# Side-chain swaps in a minibinder against ribosomal protein uL24

The target is large ribosomal subunit protein uL24 from *Moorella thermoacetica*.

Target sequence: MATPRVHVKKGDTVMVITGKDAGKKGKVLSVEPARGRVVVEGVNIVKRHTRPTQKMPQGGIIEKEAPVASSNVMLFCNKCNRPTRIGRQILADGTKTRVCKKCGEVID

Starting binder: DLYMSDEEWDAHLDRAVKKARGDIKARVVLYKAMDAEDQRRLLRALRKYFSKEEIEEIIRRAQ

This is the structural model for those sequences.
């Protein structure tokens, strides 16, 4: 079956549009393109129990962002302060860049 | 290429709405964040999965 497409990349600001974190905004920390998931700063925080090691015999509890489906987020334009769609712009040097389709601000 | 066409964006929205049927709060948050053009797109998706009464509540609460 087709692998889900991820429409955002590391460093993008996104807004969560469904689920318990709906309305939250954050930067994309990483993407998992093969699984169609993303990790967003401050979103889907889970607690993990670290296992005891020789260096840390007691272990511990850490809080870390867990992946969410890319379908749960939308790209967010900080200039417009809204979820946005992406337009494509070809710069003078021939490189392609993403722009906010609503205001034209370069997102890359 | 991270470009998402209008059709792909509409499908993305449809999946998000379908995935969480009955989640009025999330839809109020999203509707309130969107401009009028995108609100119309959201409403088209909502009509597929939410009742008329639910949609009216979403719009009312987003005011």
């Amino acid at each position: 079956m087709a692998t889900p497409r991820v429409h955002v990349k590391k460093g993008d600001t996104v807004m969560v549009i469904t689920g318990k974190d709906a309305g939250k905004k954050g930067k994309v920390l990483s993407v998992e393109p093969a699984r169609g998931r993303v990790v967003v700063e401050g979103v889907n925080i889970v607690k993990r129990h670290t296992r005891p090691t020789q260096k840390m015999p007691q272990g511990g509890i850490i809080e870390k962002e867990a992946p969410v489906a890319s379908s749960n987020v939308m790209l967010f334009c900080n200039k417009c302060n809204r979820p946005t769609r992406i337009g494509r712009q070809i710069l003078a040097d021939g490189t392609k860049t993403r722009v906010c389709k609503k205001c034209g601000e370069v997102i890359d | 290429d991270l470009y998402m066409s209008d059709e792909e964006w509409d499908a993305h929205l449809d999946r998000a709405v379908k995935k969480a049927r009955g989640d009025i709060k999330a839809r109020v948050v999203l509707y309130k964040a969107m401009d009028a053009e995108d609100q119309r797109r959201l409403l088209r998706a909502l009509r597929k999965y939410f009742s008329k009464e639910e949609i009216e509540e979403i719009i009312r609460r987003a005011q």

Every structure and binding outcome described here is a computed prediction; none has been measured.

## 1. R27K

R27K is predicted to be neutral, and the starting design is retained. Arg27, in the binder's second helix, only grazes target Ile17 and Thr18. Lysine keeps the charge and the marginal contact with Thr18, which suggests that little is at stake in this swap.

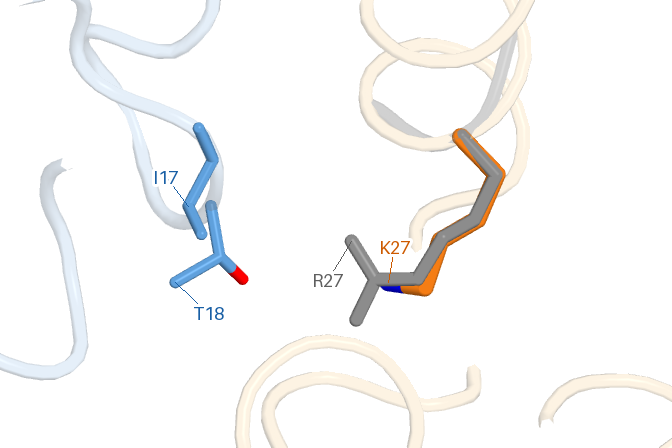
R27K near target Ile17 and Thr18, with the old side chain gray, the new one orange and target residues blue. These views use one predicted model apiece and draw its polar contacts as dashes; the text counts only contacts that most of the models share.

## 2. L2Y, W9Q, L13V, E37W

With L2Y, W9Q, L13V and E37W, computed binding drops sharply. Beforehand, binder Leu2 lies against target His7, Val8, Lys9 and Arg98, binder Trp9 and Leu13 cover target Met74, and binder Glu37 pairs with target Arg85. The mutant cannot be placed reliably, so its contacts are unknown and no single swap can be blamed.

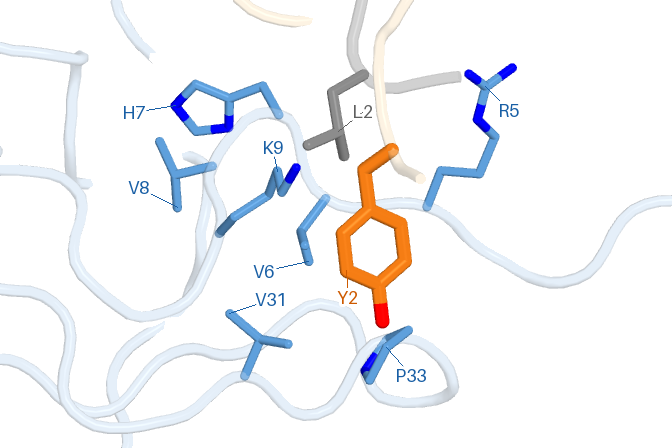
L2Y beside target His7, Val8 and Lys9.

## 3. D6E, A16L, E37D

The mutant carrying D6E, A16L and E37D ranks worse than the start. In the binder's first helix, Leu16 reaches beyond target Ile17 to Asn72 and Met74. However, both altered acids lose their salt bridges to target Arg85, and position 6 also loses Lys101. The added packing may not repay the missing charge pairs.

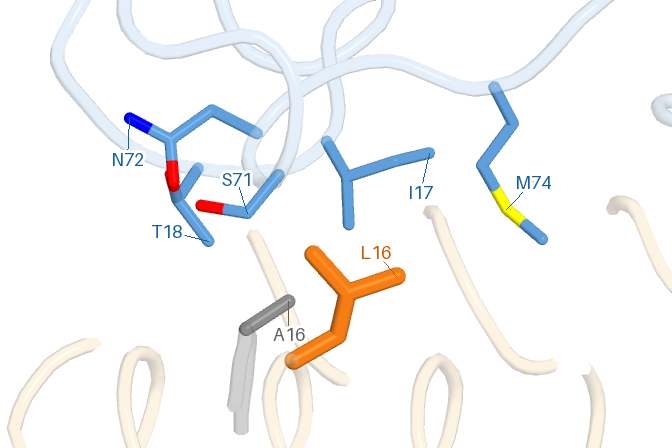
A16L among target Ile17, Asn72 and Met74.

## 4. E8D, A20S, A33L, D35Q

Together, E8D, A20S, A33L and D35Q are predicted to be strongly deleterious. Binder Ala33 originally nestles against target Met15 and Pro83, with a backbone hydrogen bond to Arg82, while binder Glu8 and Asp35 pair with target Arg5 and Lys102. Crowding by leucine and loss of charge are plausible causes, but there is no dependable mutant complex to check them against.

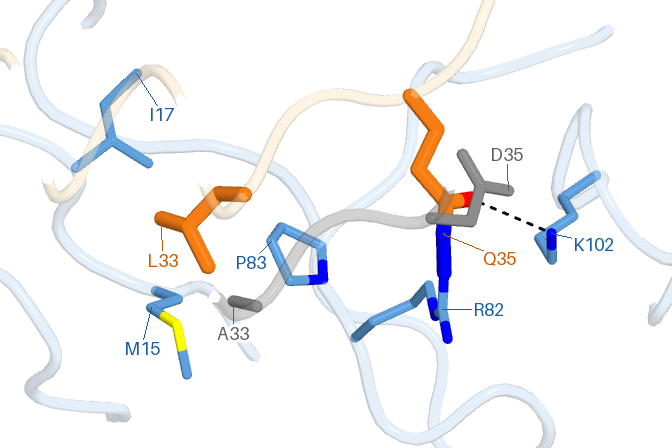
A33L and D35Q near target Met15, Arg82, Pro83 and Lys102.

## 5. L2G, H12K, V29L

L2G, H12K and V29L make the design much less likely to bind, by the model. Its placement becomes uncertain, so any explanation is tentative. Glycine removes the side chain that rests on target residues 7 to 9, and lysine brings a positive charge to where binder His12 meets target Ser71, Val73 and Met74. Binder Val29 is peripheral to begin with.

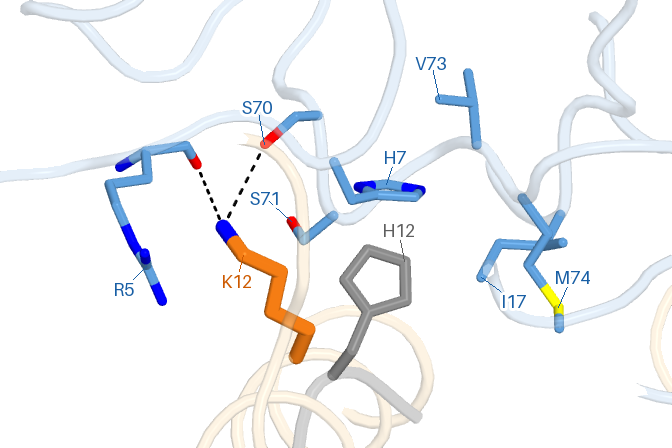
H12K facing target Ser71, Val73 and Met74.

## 6. E37Y

E37Y alone sends computed binding steeply down. Glu37, in the binder's third helix, forms a salt bridge with target Arg85, whereas the tyrosine mutant finds no convincing position on the target. A bulky, uncharged ring probably suits this basic edge poorly, which also fits the tryptophan in mutant 2.

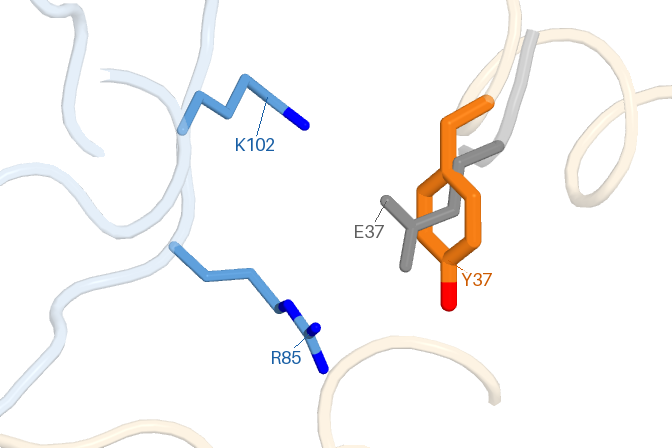
E37Y near target Arg85 and Lys102.

## 7. Y3V

Y3V leaves computed binding essentially unchanged and is not kept. In the binder's N-terminal loop, valine retains the tyrosine's contacts with target Ile86 and Gly87 and adds Arg88 and Arg98, although the backbone hydrogen bond to Arg5 disappears. An aromatic ring seems dispensable here.

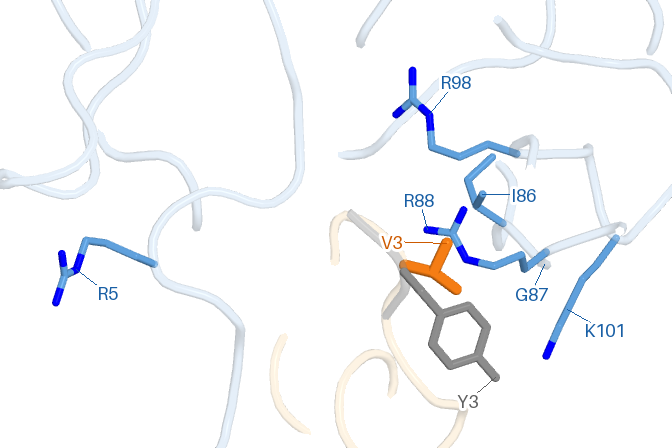
Y3V against target Ile86, Gly87, Arg88 and Arg98.

## 8. Y3P, H12F, D35F

Combining Y3P, H12F and D35F is predicted to be neutral, so the start remains the best design so far. Binder Pro3 stays beside target Gly87. Binder Phe12 gives up a hydrogen bond to the backbone of target Val73 but adds contacts with His7 and Ile17, while binder Phe35 loses hold of target Arg82 and Lys102. Gains and losses may cancel.

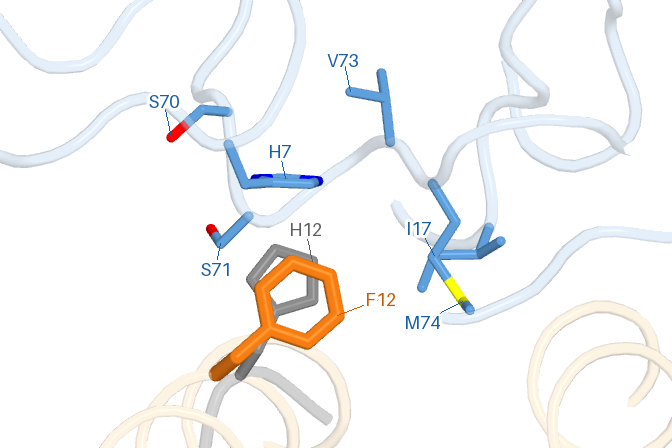
H12F among target His7, Ile17, Ser71 and Met74.

## 9. W9Y, R27M, R40K

With W9Y, R27M and R40K, the modelled interface improves, and all three swaps are carried forward. Binder Tyr9 lies against target Met74 and Arg85, as tryptophan does. Binder Met27 merely brushes target Ile17, and binder Lys40 makes no lasting contact. Elsewhere, binder Arg15 gains target Pro4 and Ser71, but some packing around Met74 is lost. These contacts do not clearly explain the gain.

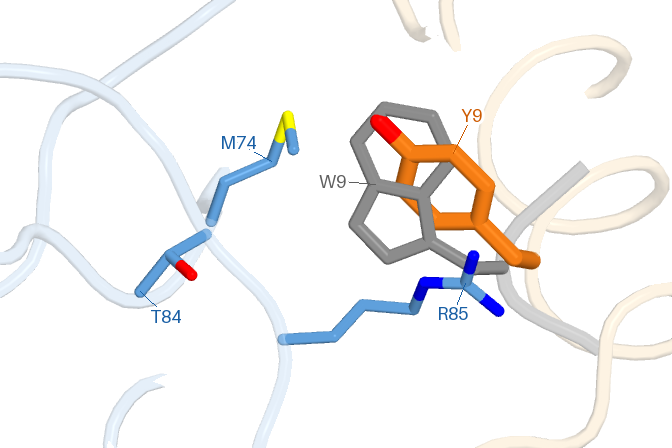
W9Y beside target Met74, Thr84 and Arg85.

## 10. H12M, D23N, A36K, E37D

The mutant with H12M, D23N, A36K and E37D ranks about level with mutant 9 and is set aside. Binder Met12 trades the hydrogen bond to target Val73 for nonpolar contact with Ile17 and Met74. Binder positions 23 and 36 stay clear of the interface, and either acid at 37 only skims target Lys102.

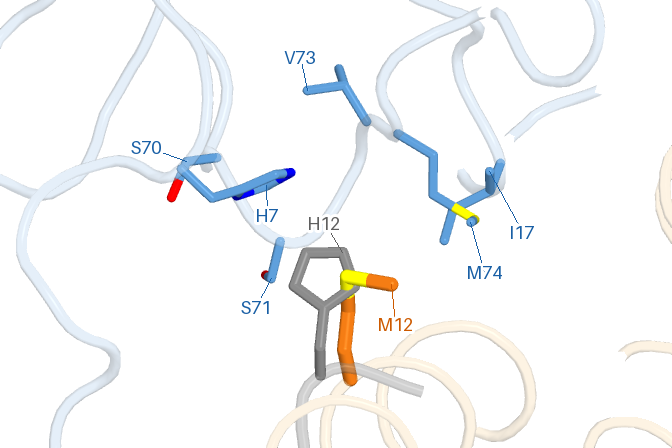
H12M near target Ile17, Ser71, Val73 and Met74.

## 11. Y9W, H12M, A16F, E37D

Computed binding goes down with Y9W, H12M, A16F and E37D. Binder Phe16 spreads over target Ile17, Ser71, Asn72 and Met74, while binder Met12 reaches only Met74. Binder Trp9 adds target Thr84, and binder Asp37 loses contact. The large ring at 16 may compete with its helical neighbour for the same surface, although the swaps cannot be separated.

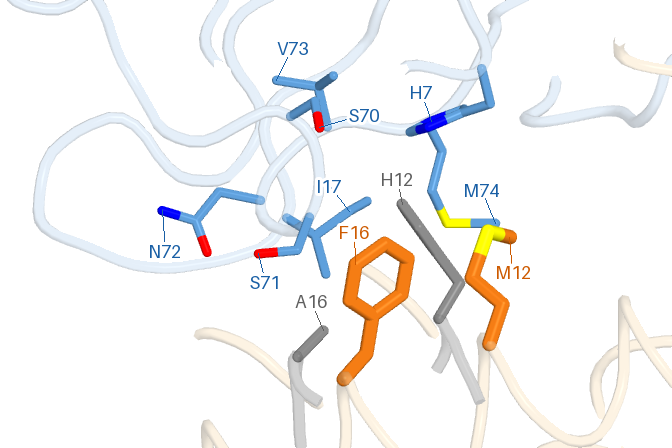
A16F and H12M over target Ile17, Ser71, Asn72 and Met74.

## 12. D38E

D38E is predicted to be deleterious. Local contacts do not account for this, since the longer acid keeps the salt bridge to target Lys102 and adds one to Arg85. Farther away, binder Leu2 loses target Lys9, and binder Tyr3 and Glu8 lose target Arg5. Accommodating glutamate in the third helix may therefore unsettle the binder's N-terminal region.

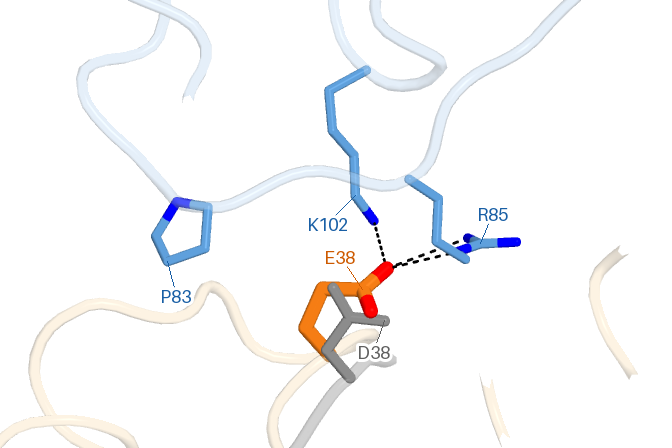
D38E near target Pro83, Arg85 and Lys102.

## 13. E7K, H12M, L13F, A36K

E7K, H12M, L13F and A36K make binding more likely, by the model, and this mutant replaces mutant 9 as the best design so far. Binder Met12 contacts target Ile17 and Met74, and binder Phe13 settles onto Met74, which leucine hardly reaches. Binder Arg15 gains hydrogen bonds to target Ser71 and Asn72, while neither new lysine engages the target steadily. Because H12M and A36K also occur in neutral mutant 10, fuller hydrophobic coverage by Phe13 is an attractive explanation, but no mutant isolates it.

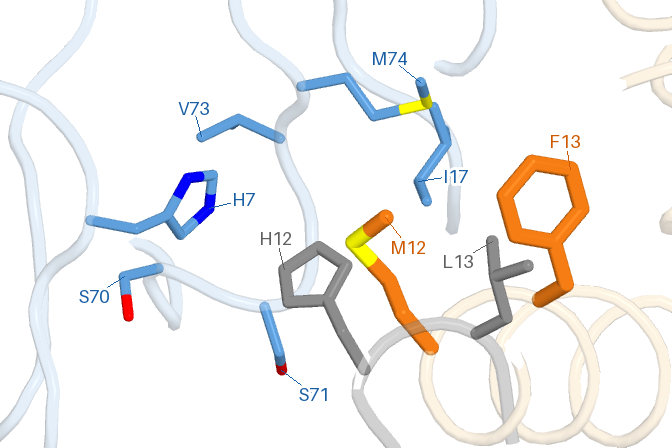
H12M and L13F beside target Ile17, Ser71 and Met74.

## 14. M4L

M4L ranks better than mutant 13 and is kept. Like methionine, leucine in this binder loop rests on target His7 and makes a backbone hydrogen bond to Arg85; elsewhere, binder Met12 loses target Met74. The contacts offer no explanation, although the less flexible leucine might help to order the loop.

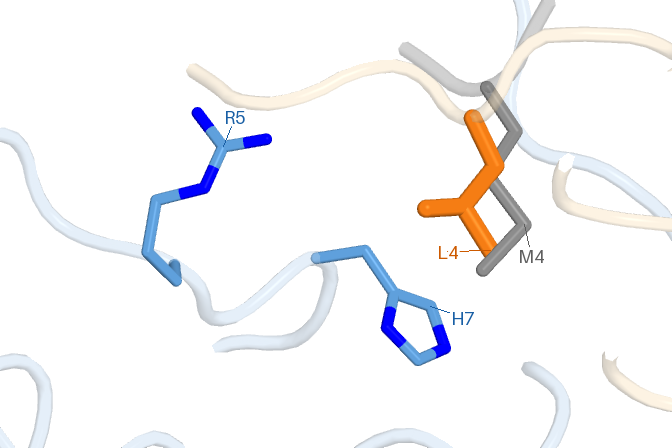
M4L next to target Arg5 and His7.

## 15. S5H, A16Q, L30G

Under S5H, A16Q and L30G, the modelled interface deteriorates severely relative to mutant 14. Binder Ala16 and Leu30 both lie against target Ile17, and both replacements forfeit that packing as the binder shifts. Binder His5 makes no stable contact. New hydrogen bonds to the target backbone at Ser71 and Ile17 apparently cannot replace the nonpolar cover, and glycine may also weaken the second helix.

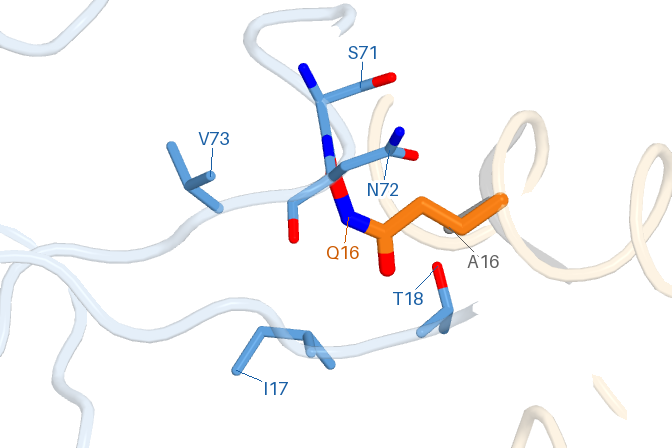
A16Q near target Ile17, Thr18 and Ser71, with the old binder superimposed on the new pose.

## 16. Y9M

Y9M makes no appreciable difference to computed binding, so tyrosine stays. Methionine touches the same target residues, Met74 and Arg85, which suggests that a sizeable nonpolar side chain can serve here without a ring or hydroxyl.

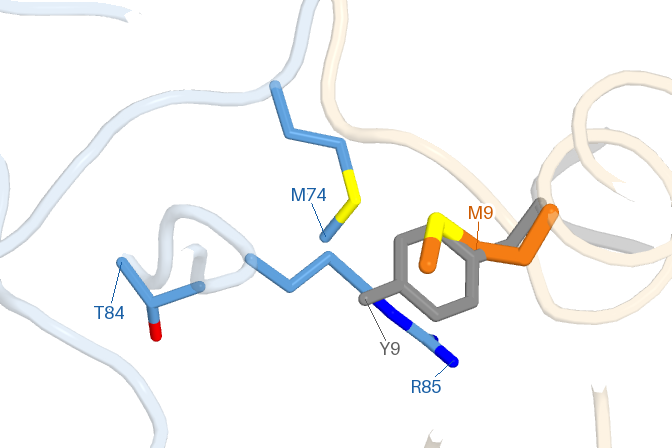
Y9M against target Met74, Thr84 and Arg85.

## 17. D1Q, L2P, Y9W, Q39R

The combination of D1Q, L2P, Y9W and Q39R ranks far worse. Binder Gln1 replaces a salt bridge to target Lys9 with hydrogen bonds to Lys9 and Arg98, and position 2 slides from target Arg5 and Val6 toward Val8 and Lys9. Binder Trp9 keeps tyrosine's partners, and binder Arg39 has no steady ones. The whole binder moves, and its Met12 and Phe13 lose target Ile17 and Met74, respectively, which may be the main cost.

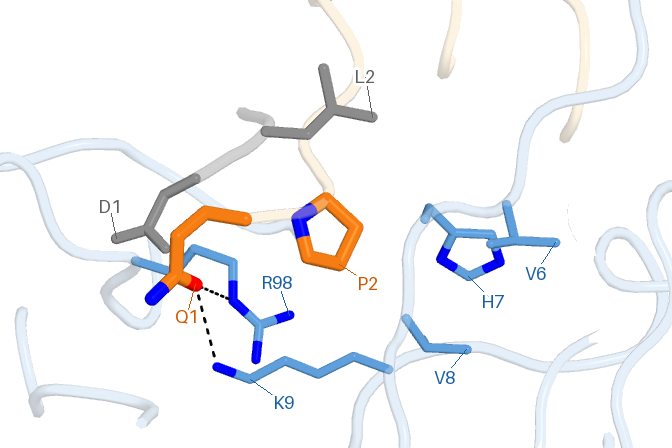
L2P and D1Q along target His7, Val8, Lys9 and Arg98, with the old binder overlaid on the new pose.

## 18. Y3R, Y9W, R41K

With Y3R, Y9W and R41K, the predicted loss of binding is large. Binder Arg3 keeps target Ile86 but loses Gly87 and Arg88, and sits close to the positively charged Lys101. Binder Trp9 retains its position's contacts, and binder Lys41 withdraws from the like charge of target Arg85. Repulsion at position 3 is a plausible cause, though it is not tested alone.

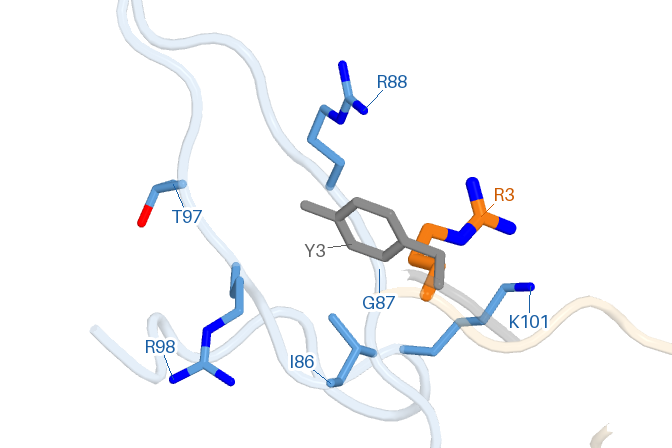
Y3R near target Ile86, Gly87, Arg88 and Lys101.

## What the target wants from a binder

The best design overall is mutant 14, which carries M4L, E7K, W9Y, H12M, L13F, R27M, A36K and R40K. It ranks far better than the start, and its interface is predicted with confidence.

Final binder: DLYLSDKEYDAMFDRAVKKARGDIKAMVVLYKAMDKEDQKRLLRALRKYFSKEEIEEIIRRAQ

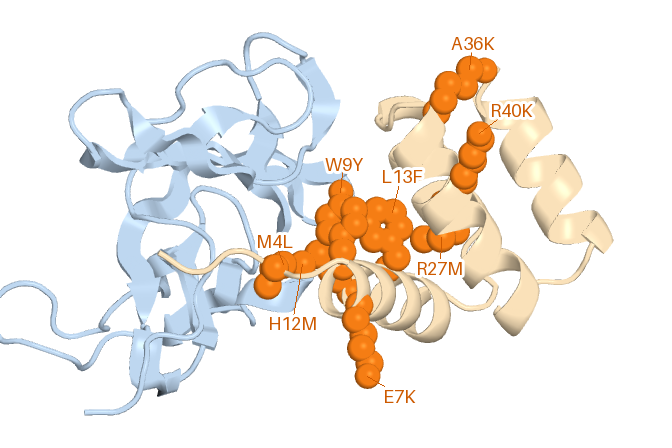
The final complex, with the target pale blue, the binder pale orange and side chains that differ from the start as orange spheres.

The predictions favor nonpolar cover over target Ile17 and Met74, supplied by binder Tyr9 (or methionine), Met12, Phe13 and Leu30. Beside these, alanine appears to suit binder position 16, against target Ile17 and Thr18, and position 33, against target Met15. Every mutant that enlarges either alanine ranks worse, though always with other swaps present.

In the binder's N-terminal loop, the favored pattern is Leu2 along target residues 5 to 7, Leu4 on target His7, and an uncharged residue at position 3 beside target Gly87 and Arg88. Around the rim, binder acids meet target bases: Asp1 pairs with Lys9, Asp6 with Arg85, and Asp35, Glu37 and Asp38 with Lys102.

Single swaps argue against tyrosine at binder position 37 and glutamate at 38. Combined swaps argue, less firmly, against replacing Leu2 or introducing arginine at 3, tryptophan at 9, lysine at 12 or glycine at 30. Extra local contacts are no guarantee of better predicted binding, since they can come with losses elsewhere in the interface.